The target is a carrier domain-containing protein from Myxococcota, and the sequence shown may be one domain of it. The binder is a nanobody. All structures and all effects on binding described here are computed estimates, and none has been tested by experiment.

Target sequence: MSSELETQVTTLVAETIHESTGLEVDLTPETALIDEGYLDSLTVLQLFAKLQESFEIELDMDDLTEESFGSTKGIAALVAERRG

Starting binder sequence: QVKLEESGGGLVQAGRSLRLSCAASEHLDSIHLMGWFRQAPGKERESVAVISIQYDVTSYADSVKGRFTISRDNAKKTLYLQMNSLKPEDTAVYYCAALLLRGRLTTSWGQGTQVTVSS

Structure prediction before any mutation:
């Protein structure tokens, strides 16, 4: 897992939260996205679409878990796994 | 757990239409995301259309944009996929899925319905 990928994903998630909710958030790869209440259904939908497009990967509903979407570190790990 | 049941699949000629239905065991307002996914033989399952129920916002795969429309009927607790201008490459098992975001992420899948498009 590269720290560059974690940085890219953390930036994308923060931008998506801002676009969908108006919140300006300071995220780290370890920030507990679900516990902090940063993920509503619009944010998750937009992340689902943006991650597939930006990283050219396929995701399905089973990928939307606490292990993967609980932090940007988890999302970055999922992206790395799907890129190969 | 939300229980989901798909119906409406079948064999159709290319260029024709089908409408898939997904009946949910709960009111759709209690579900946060729903969607249709499909899996062709020998391929990984892919997203077709996903909707945020609360915001009524949708995302479609590029391969189906302009041909497929996701919709719902809250009174019937049912999600639909209208599939127009069907092509042989749309042949797949189609699955309905639901995600709940209530402090935890919980996913549910239907059993699938076969769609076969003949040329």
């Amino acid at each position: 897992m590269s720290s560059e990928l974690e940085t890219q994903v953390t930036t994308l998630v923060a931008e998506t939260i801002h676009e969908s909710t108006g919140l300006e958030v300071d995220l780290t790869p370890e920030t507990a996205l679900i516990d902090e209440g940063y993920l509503d259904s619009l944010t998750v939908l937009q992340l689902f679409a943006k991650l597939q497009e930006s990283f050219e990967i396929e995701l399905d509903m089973d990928d939307l878990t606490e292990e993967s979407f609980g932090s940007t570190k988890g999302i970055a790990a999922l992206v790395a796994e799907r890129r190969g | 757990q939300v229980k989901l049941e798909e119906s409406g699949g079948g064999l159709v000629q290319a260029g024709r239409s089908l409408r898939l239905s997904c009946a949910a065991s709960e009111h759709l307002d209690s579900i946060h995301l729903m969607g249709w996914f499909r899996q062709a033989p020998g391929k990984e399952r892919e997203s077709v259309a996903v909707i945020s129920i609360q915001y009524d916002v949708t995302s479609y795969a590029d391969s189906v944009k302009g041909r497929f429309t996701i919709s719902r009927d809250n009174a019937k607790k049912t999600l639909y996929l209208q599939m127009n201008s069907l092509k042989p490459e749309d042949t797949a098992v189609y699955y309905c899925a639901a995600l709940l975001l209530r402090g935890r992420l919980t996913t549910s899948w239907g059993q699938g319905t076969q769609v076969t498009v003949s040329s």

Numbering runs sequentially along each chain, so binder numbers do not follow an antibody scheme. Carrier domains typically hold their cargo on a phosphopantetheine arm attached to a conserved serine.

The site on the target combines a greasy surface with an acidic rim. Its helices supply I34, S41, L42, V44, L45, F48, A49, Q52, M61, D62, E66 and F69, while its loops supply L39, D40, E58, L59, D60, L64 and T65. In the starting model, binder residues L33 (CDR1), V50 and V57 (CDR2) cover the target's L42, V44, L45 and F48. Binder Y55 reaches D40, and S52 hydrogen-bonds to S41. From CDR3, A97, L99 and T107 lie against M61, and L105 sits among I34, L64 and T65. The framework contributes as well: R45 forms salt bridges with D60 and D62, W109 packs beside the same acids and hydrogen-bonds to D62, and F37 rests on F48, D60 and M61. One framework residue, E46, sits close to target E58, which carries the same charge.

Each step below is judged against the incumbent, the best design so far.

### Step 1: A97L

Binder A97, at the start of CDR3, is a small side chain resting on target M61. The swap replaces it with leucine, which is also nonpolar but much bulkier.

For the binder in complex with the target, A97L is predicted to be a strongly affinity-reducing change, and the starting design remains the incumbent. The model finds no dependable placement for the variant, so its contacts cannot be read. Since leucine keeps the nonpolar character, its added size is the likelier problem.

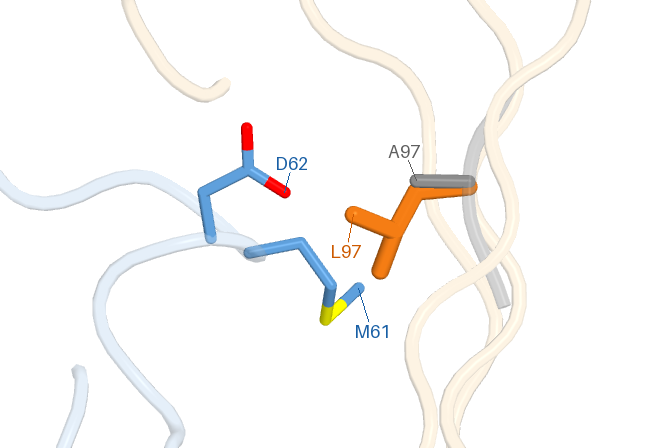
Binder A97L, with the old side chain in gray, the new one in orange and target M61 and D62 in blue, the variant being laid onto the earlier design's pose. Here and below, any dashes link polar atoms that lie close in one sampled model; some don't hold up in repeat predictions, and the text doesn't count them.

### Step 2: S59A

Binder S59, late in CDR2, only grazes target L45 and A49. The swap to alanine removes its hydroxyl and leaves a methyl group.

In silico, S59A should lower affinity for the target, and the incumbent stays. A59 grazes the same two residues as before. Elsewhere, binder V57 loses its packing on L45, while T107 gains a hydrogen bond to the backbone of M61. The contacts at position 59 do not explain the drop; the loss at V57 may contribute.

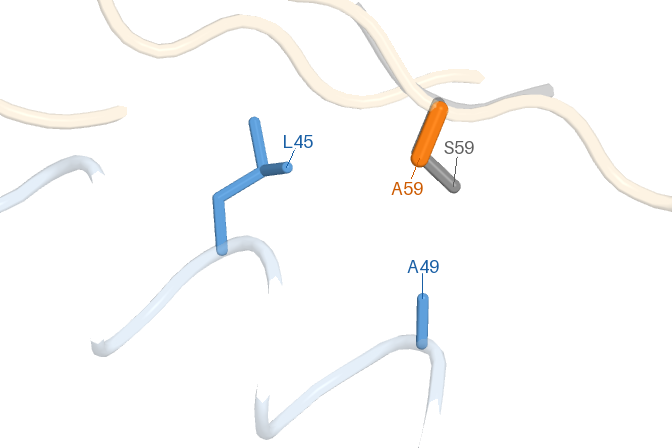
Binder S59A beside target L45 and A49.

### Step 3: R104G

Binder R104, in CDR3, comes near target E66 but makes only marginal contact. The swap to glycine removes the whole side chain along with its positive charge.

The predicted affinity flag for R104G is flat: about the same as the incumbent, which is kept. G104 lies marginally near I34 and E66. T107 again gains the hydrogen bond to the M61 backbone, while Y55 loses its packing on D40. The likely reading is that an arginine so loosely engaged contributes little in this model.

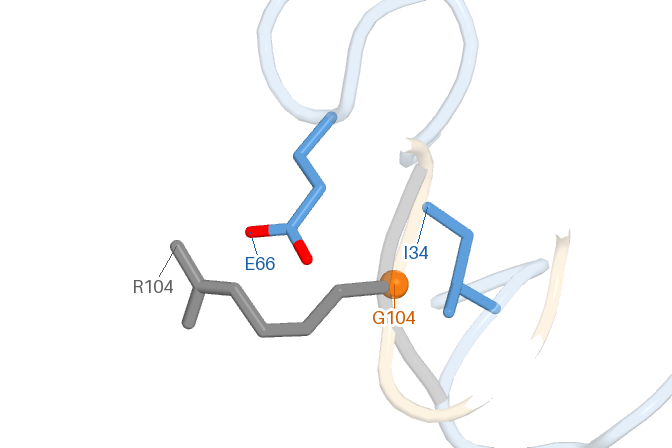
Binder R104G near target I34 and E66.

### Step 4: S59T

Position 59 returns, with serine still in place and still only grazing target L45 and A49. The swap to threonine keeps the hydroxyl and adds a methyl group.

Seemingly, the S59T variant's predicted affinity for the target is higher than the incumbent's, and the variant becomes the new incumbent. T59 now packs properly on both L45 and A49, probably because the extra methyl gives these nonpolar neighbors something to rest against. T107 also gains its hydrogen bond to the M61 backbone, but that bond appeared in the two previous steps without bringing an improvement, so it is unlikely to be the whole story.

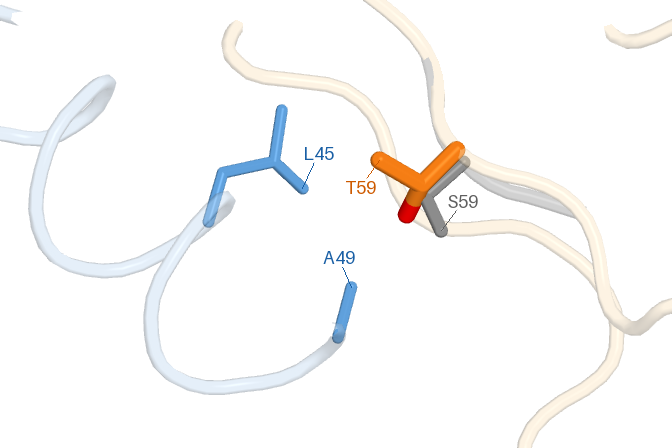
Binder S59T beside target L45 and A49.

### Step 5: A97N

Binder A97 still packs on target M61. This swap brings in asparagine, which is larger than alanine and polar.

Relative to the incumbent, A97N is predicted to disfavor complex formation with the target strongly, and it is not carried forward. N97 still touches M61, yet V50 loses its packing on F48 and T107 loses its hydrogen bond to the M61 backbone. A larger side chain may be disturbing its surroundings here, which would also fit the leucine result; asparagine's polarity beside methionine may add to the cost.

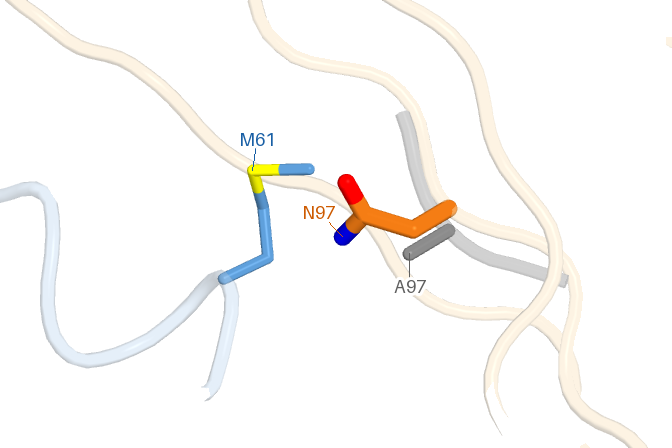
Binder A97N facing target M61.

### Step 6: Y55M

Binder Y55, in CDR2, hydrogen-bonds to target D40 and packs on both D40 and L42. The swap to methionine keeps a long, nonpolar side chain but gives up the aromatic ring and the hydroxyl.

For the complex with the target, Y55M is predicted to be a strongly affinity-reducing change, and the incumbent holds. M55 keeps L42 but loses D40 altogether. The damage spreads: V50 leaves F48, L99 leaves M61 and L101 leaves S41, with only a new H32 contact on S41 in return. Methionine's side chain has no group suited to replacing tyrosine's hydrogen bond to D40, which is a plausible part of the loss.

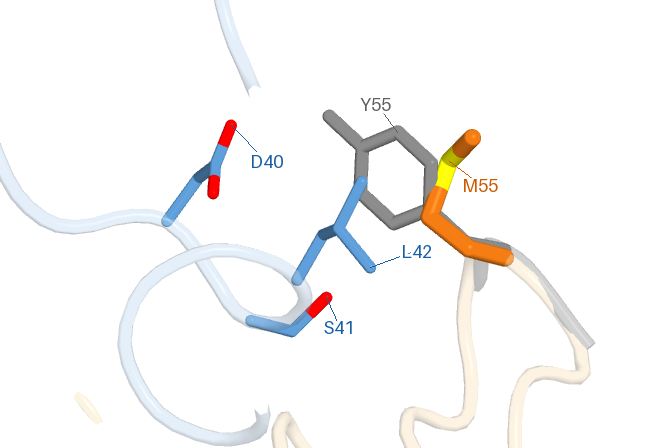
Binder Y55M near target D40, S41 and L42.

### Step 7: S52P

Binder S52, in CDR2, hydrogen-bonds to target S41 and packs against it. The swap to proline removes the hydroxyl and puts a rigid ring into the loop.

In silico, S52P should lower affinity for the target by a wide margin, so the incumbent is unchanged. The modelled complex is too uncertain to assign contacts to P52. Proline restricts the backbone, and this loop may not tolerate that, although the model cannot show it directly.

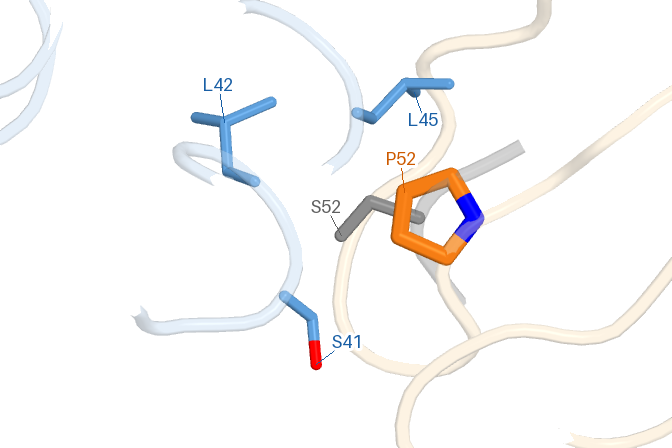
Binder S52P near target S41, L42 and L45.

### Step 8: S52A

The same serine, with its hydrogen bond to target S41, is now swapped for alanine. The hydroxyl goes, but the side chain stays small and the backbone stays free of proline's constraint.

The predicted affinity flag for S52A is up, and the variant becomes the incumbent. The hydrogen bond to S41 is gone; A52 packs on L45 instead, and H32 in CDR1 now packs on S41. A small nonpolar side chain probably suits the greasy L45 better than serine did, enough to outweigh one lost hydrogen bond.

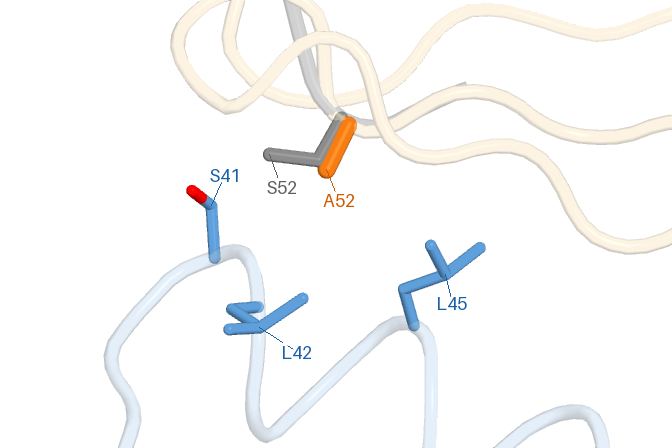
Binder S52A near target S41, L42 and L45.

### Step 9: L33Y

Binder L33, in CDR1, packs on target S41, V44 and L45, near the middle of the greasy patch. The swap to tyrosine brings a larger aromatic side chain with a hydroxyl.

Seemingly, the L33Y variant's predicted affinity for the target is far lower than the incumbent's, and the variant is dropped. No reliable arrangement of the complex emerges, so what Y33 would touch is unknown. Its greater bulk may not fit the space that leucine fills.

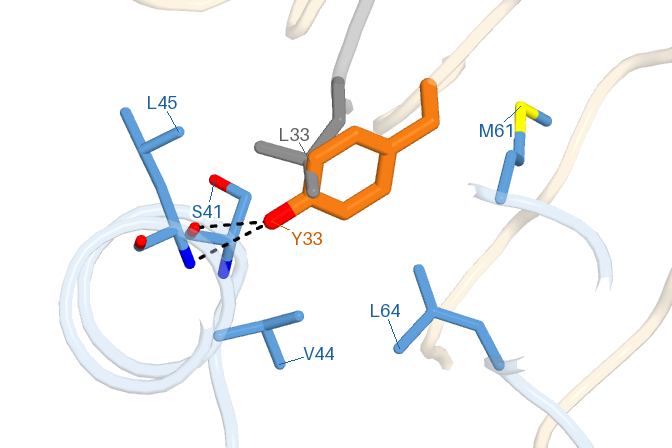
Binder L33Y near target S41, V44, L45, M61 and L64.

### Step 10: A97K

Binder A97, still packed on target M61, is swapped for lysine: long, flexible and positively charged, with acidic D62 nearby.

Relative to the incumbent, A97K is predicted to disfavor complex formation with the target strongly, and the incumbent stays. K97 does form a salt bridge with D62, and L105 picks up packing and a backbone hydrogen bond to E66. V50 also packs on M61. Against this, F37 loses both F48 and D60, and H32 loses S41. The new charge pair apparently does not repay the disruption that a large side chain brings to this position.

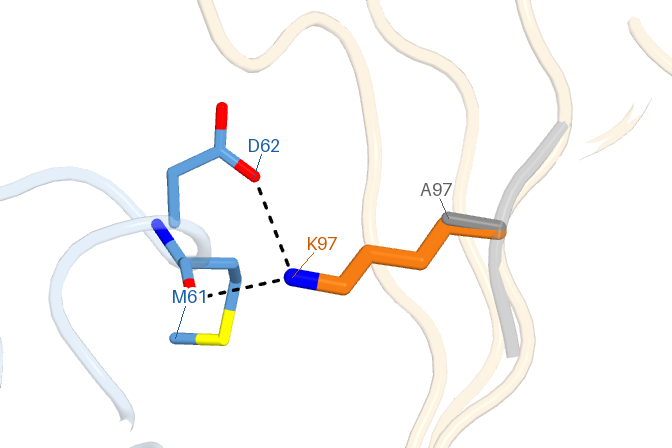
Binder A97K near target M61 and D62, with the old binder laid onto the new pose.

### Step 11: L33K

Binder L33, packing on target S41, V44 and L45, is swapped for lysine, which is similar in length but ends in a positive charge.

For the binder in complex with the target, L33K is predicted to be a strongly affinity-reducing change, and it is not kept. The model cannot settle where K33 goes. A charged group is a poor match for V44 and L45, which is the likely reason.

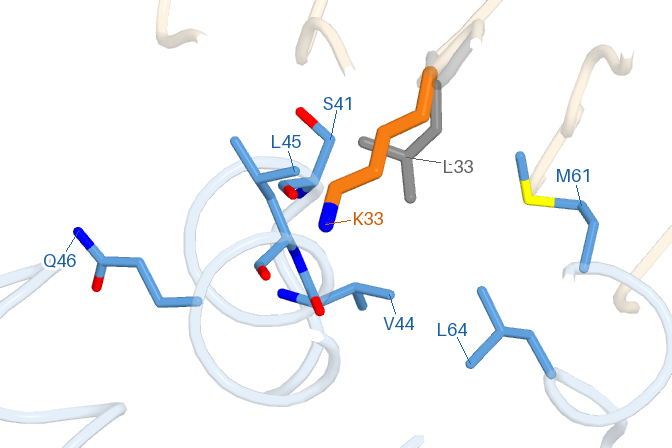
Binder L33K near target S41, V44, L45, Q46, M61 and L64, the variant being laid onto the earlier design's pose.

### Step 12: A52L

Binder A52, gained in step 8, packs on target L45. The swap to leucine stays nonpolar but adds considerable size.

In silico, A52L should lower affinity for the target markedly, and alanine is retained. The complex is not modelled with enough confidence to describe L52's contacts. Because the nonpolar character is preserved, the likely obstacle is size.

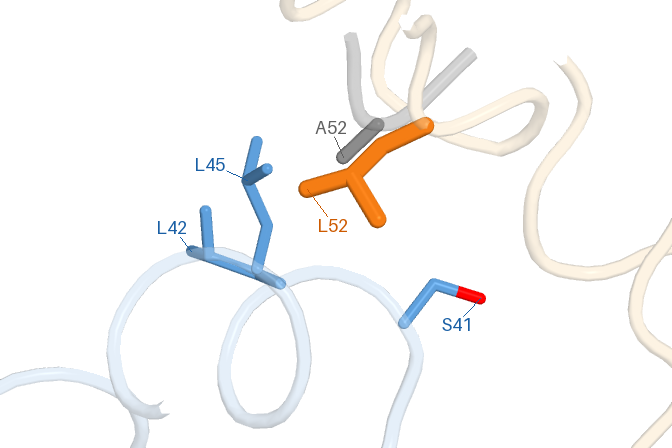
Binder A52L near target S41, L42 and L45.

### Step 13: T59A

Binder T59, gained in step 4, packs on target L45 and A49. The swap to alanine removes the hydroxyl and shortens the side chain.

The predicted affinity flag for T59A is down, and the incumbent keeps its threonine. A59 only skims L45 and A49, and H32 loses its packing on S41. Lost packing at position 59 is a reasonable explanation, and it mirrors the gain seen when threonine first came in.

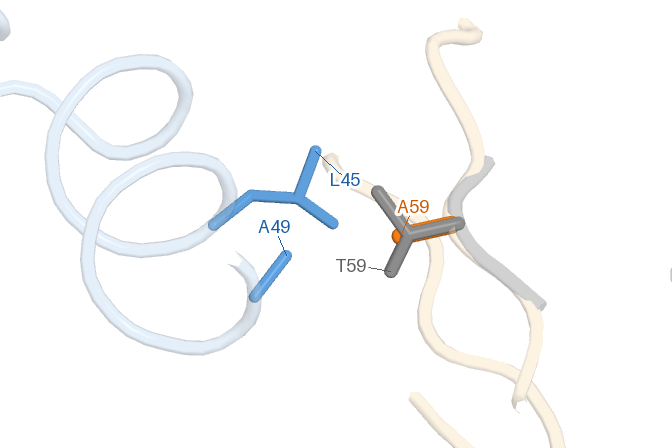
Binder T59A beside target L45 and A49.

### Step 14: Y55E

Binder Y55 hydrogen-bonds to target D40 and packs on D40 and L42. The swap to glutamate replaces the aromatic ring with a negatively charged side chain.

Seemingly, the Y55E variant's predicted affinity for the target is lower than the incumbent's, and tyrosine remains. E55 keeps its packing on L42 but has no contact with D40. Two negative charges repel, so glutamate is a poor partner for that aspartate.

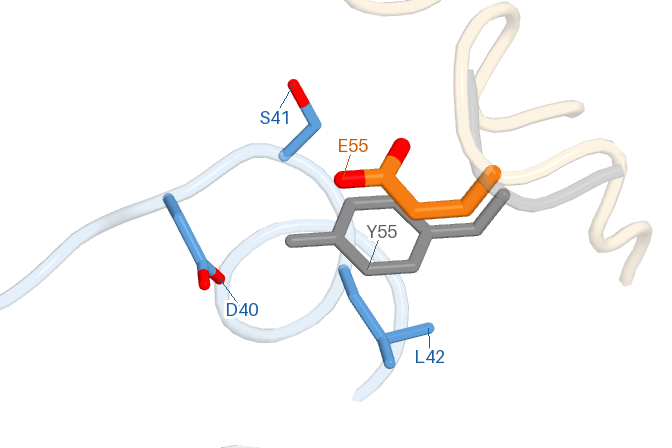
Binder Y55E near target D40, S41 and L42.

### Step 15: V50P

Binder V50, in CDR2, packs on target L45 and F48. The swap to proline keeps a nonpolar side chain but makes the backbone more rigid.

Relative to the incumbent, V50P is predicted to disfavor complex formation with the target, and it is set aside. P50 holds L45 but loses F48. Nearby, H32 and L33 both lose S41, while L33 gains M61. The lost packing on F48 probably matters, and proline's rigidity may be behind the wider rearrangement.

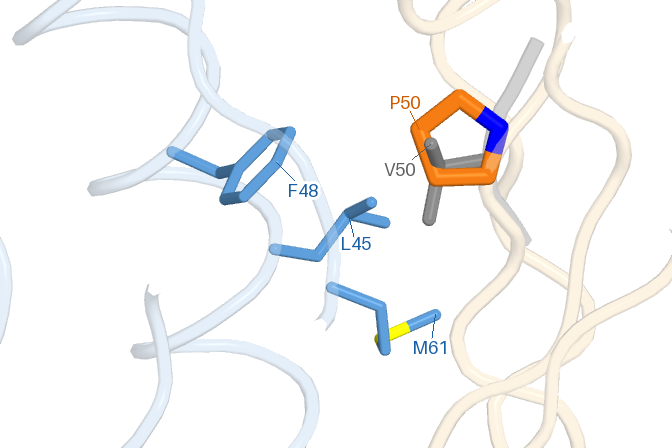
Binder V50P near target L45, F48 and M61.

### Step 16: A98M

Binder A98, next to A97 in CDR3, has only marginal contact with target M61. The swap to methionine adds a long, flexible nonpolar side chain.

For the complex with the target, A98M is predicted to be a strongly affinity-reducing change, and the incumbent stands. The binder shifts on the target, and M98 finds no steady partner there. S47 gains packing on M61 and hydrogen bonds to D60 from both its backbone and its side chain, but F37 loses F48 and D60, and H32 loses S41. The larger side chain is probably hard to accommodate without moving the binder.

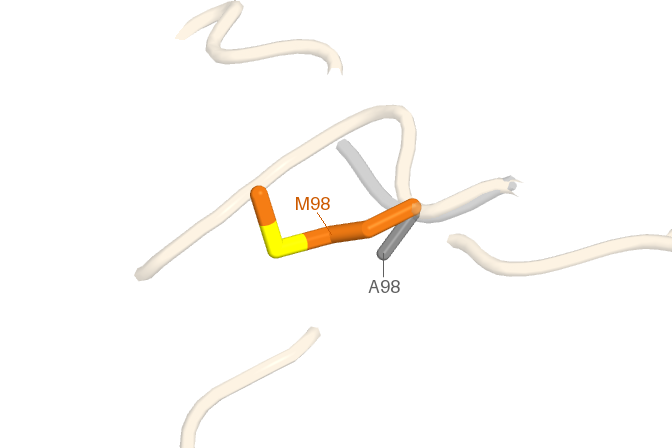
Binder A98M, with the old binder laid onto the new pose and no target residue close enough to be drawn.

### Step 17: L33H

Binder L33, on target S41, V44 and L45, is swapped for histidine, a polar aromatic residue.

In silico, L33H should lower affinity for the target by a large amount, and leucine stays. Once more the modelled complex is too unsure for H33's contacts to be named. Histidine's polarity is a likely handicap against V44 and L45.

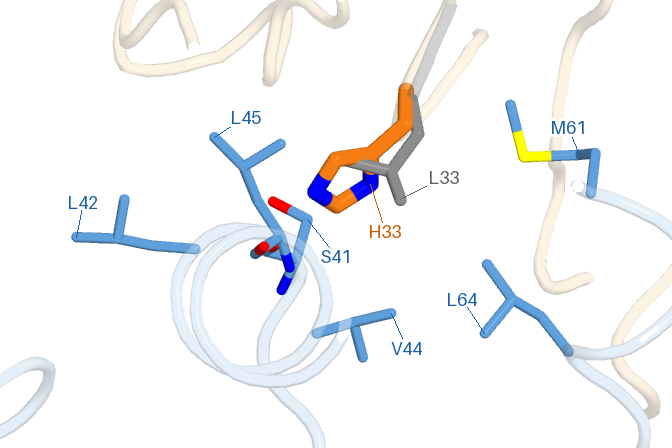
Binder L33H near target S41, L42, V44, L45, M61 and L64, the variant being laid onto the earlier design's pose.

### Step 18: H32F

Binder H32, the CDR1 neighbor of L33, packs on target S41. The swap to phenylalanine keeps an aromatic ring but removes histidine's polar nitrogens.

The predicted affinity flag for H32F is up, and the variant becomes the incumbent. F32 packs on D40, S41 and V44, and A52 now packs on S41 as well as L45. A nonpolar ring probably suits the ground around V44 better than histidine does.

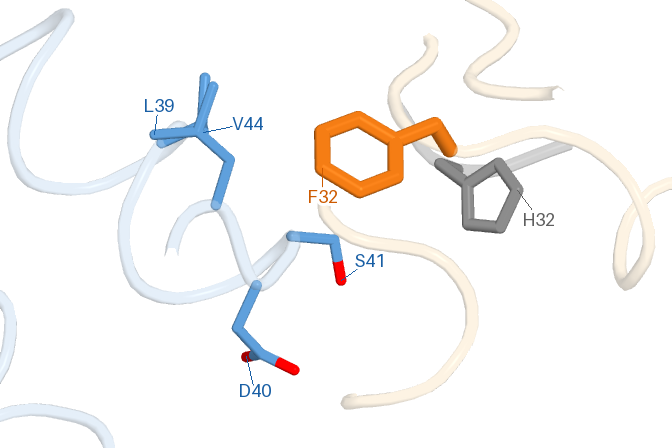
Binder H32F near target L39, D40, S41 and V44.

### Step 19: L33K

Lysine is tried again in place of binder L33, which still packs on target S41, V44 and L45, but now with F32 beside it.

Seemingly, the L33K variant's predicted affinity for the target is far lower than the incumbent's, so L33 is kept. As before, no firm position for K33 can be given. The new phenylalanine does not rescue the swap, in keeping with a charge being unwelcome against V44 and L45.

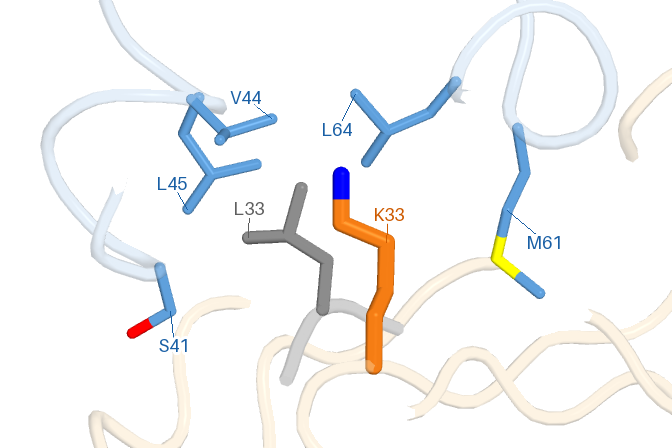
Binder L33K near target S41, V44, L45, M61 and L64.

### The final design

The best design is the step 18 incumbent, which carries S59T, S52A and H32F. It is predicted to bind far better than the starting design, and its interface is modelled with confidence.

Final binder sequence: QVKLEESGGGLVQAGRSLRLSCAASEHLDSIFLMGWFRQAPGKERESVAVIAIQYDVTTYADSVKGRFTISRDNAKKTLYLQMNSLKPEDTAVYYCAALLLRGRLTTSWGQGTQVTVSS

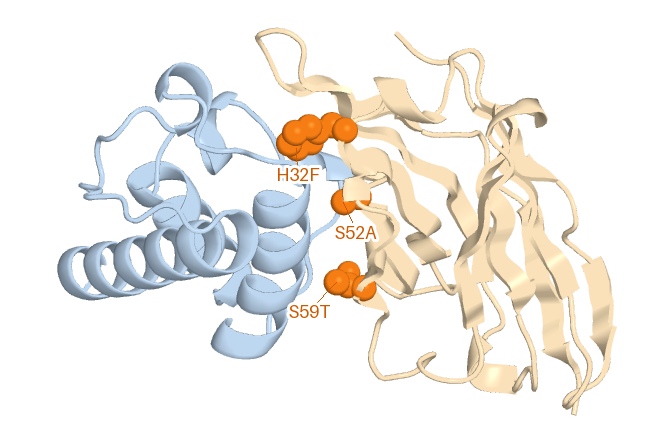
The whole final complex, with the target in pale blue, the binder in pale orange and the side chains that differ from the start as orange spheres.

### What this target wants from a binder

The predictions favor a binder that covers the greasy ground around the target's V44, L45 and F48 with closely fitted nonpolar side chains. At position 33 that means leucine: tyrosine, histidine and lysine all fare far worse. Position 32 favors phenylalanine over histidine, and position 50 favors valine over proline.

Size matters as much as polarity. Position 52 does best with alanine, ahead of serine, while leucine and proline are both strongly disfavored. Position 59 favors threonine, which packs on L45 and A49 where serine and alanine barely reach. Position 97, facing M61, should stay alanine, since leucine, asparagine and lysine all cost a great deal, even when lysine finds D62. Its neighbor A98 is best left small too, judging by the one larger residue tried.

At the acidic edge, tyrosine at position 55 is favored for its contact with D40; methionine and glutamate both lose it. R45 and W109 engage D60 and D62 throughout the starting and final models, and seem worth keeping, though neither was varied. R104 is less certain. Removing it made little difference at first, but in the final model it forms a salt bridge with E66, and its value there is untested. E46, close to the like-charged E58, is also untested, and a neutral or positive residue there would be a reasonable thing to examine.

What the predictions advise against is bulk at positions 52, 97 and 98, polar or charged groups at position 33, proline at the two CDR2 positions where it was tried, and trust in any single new hydrogen bond or salt bridge as a sign of improvement.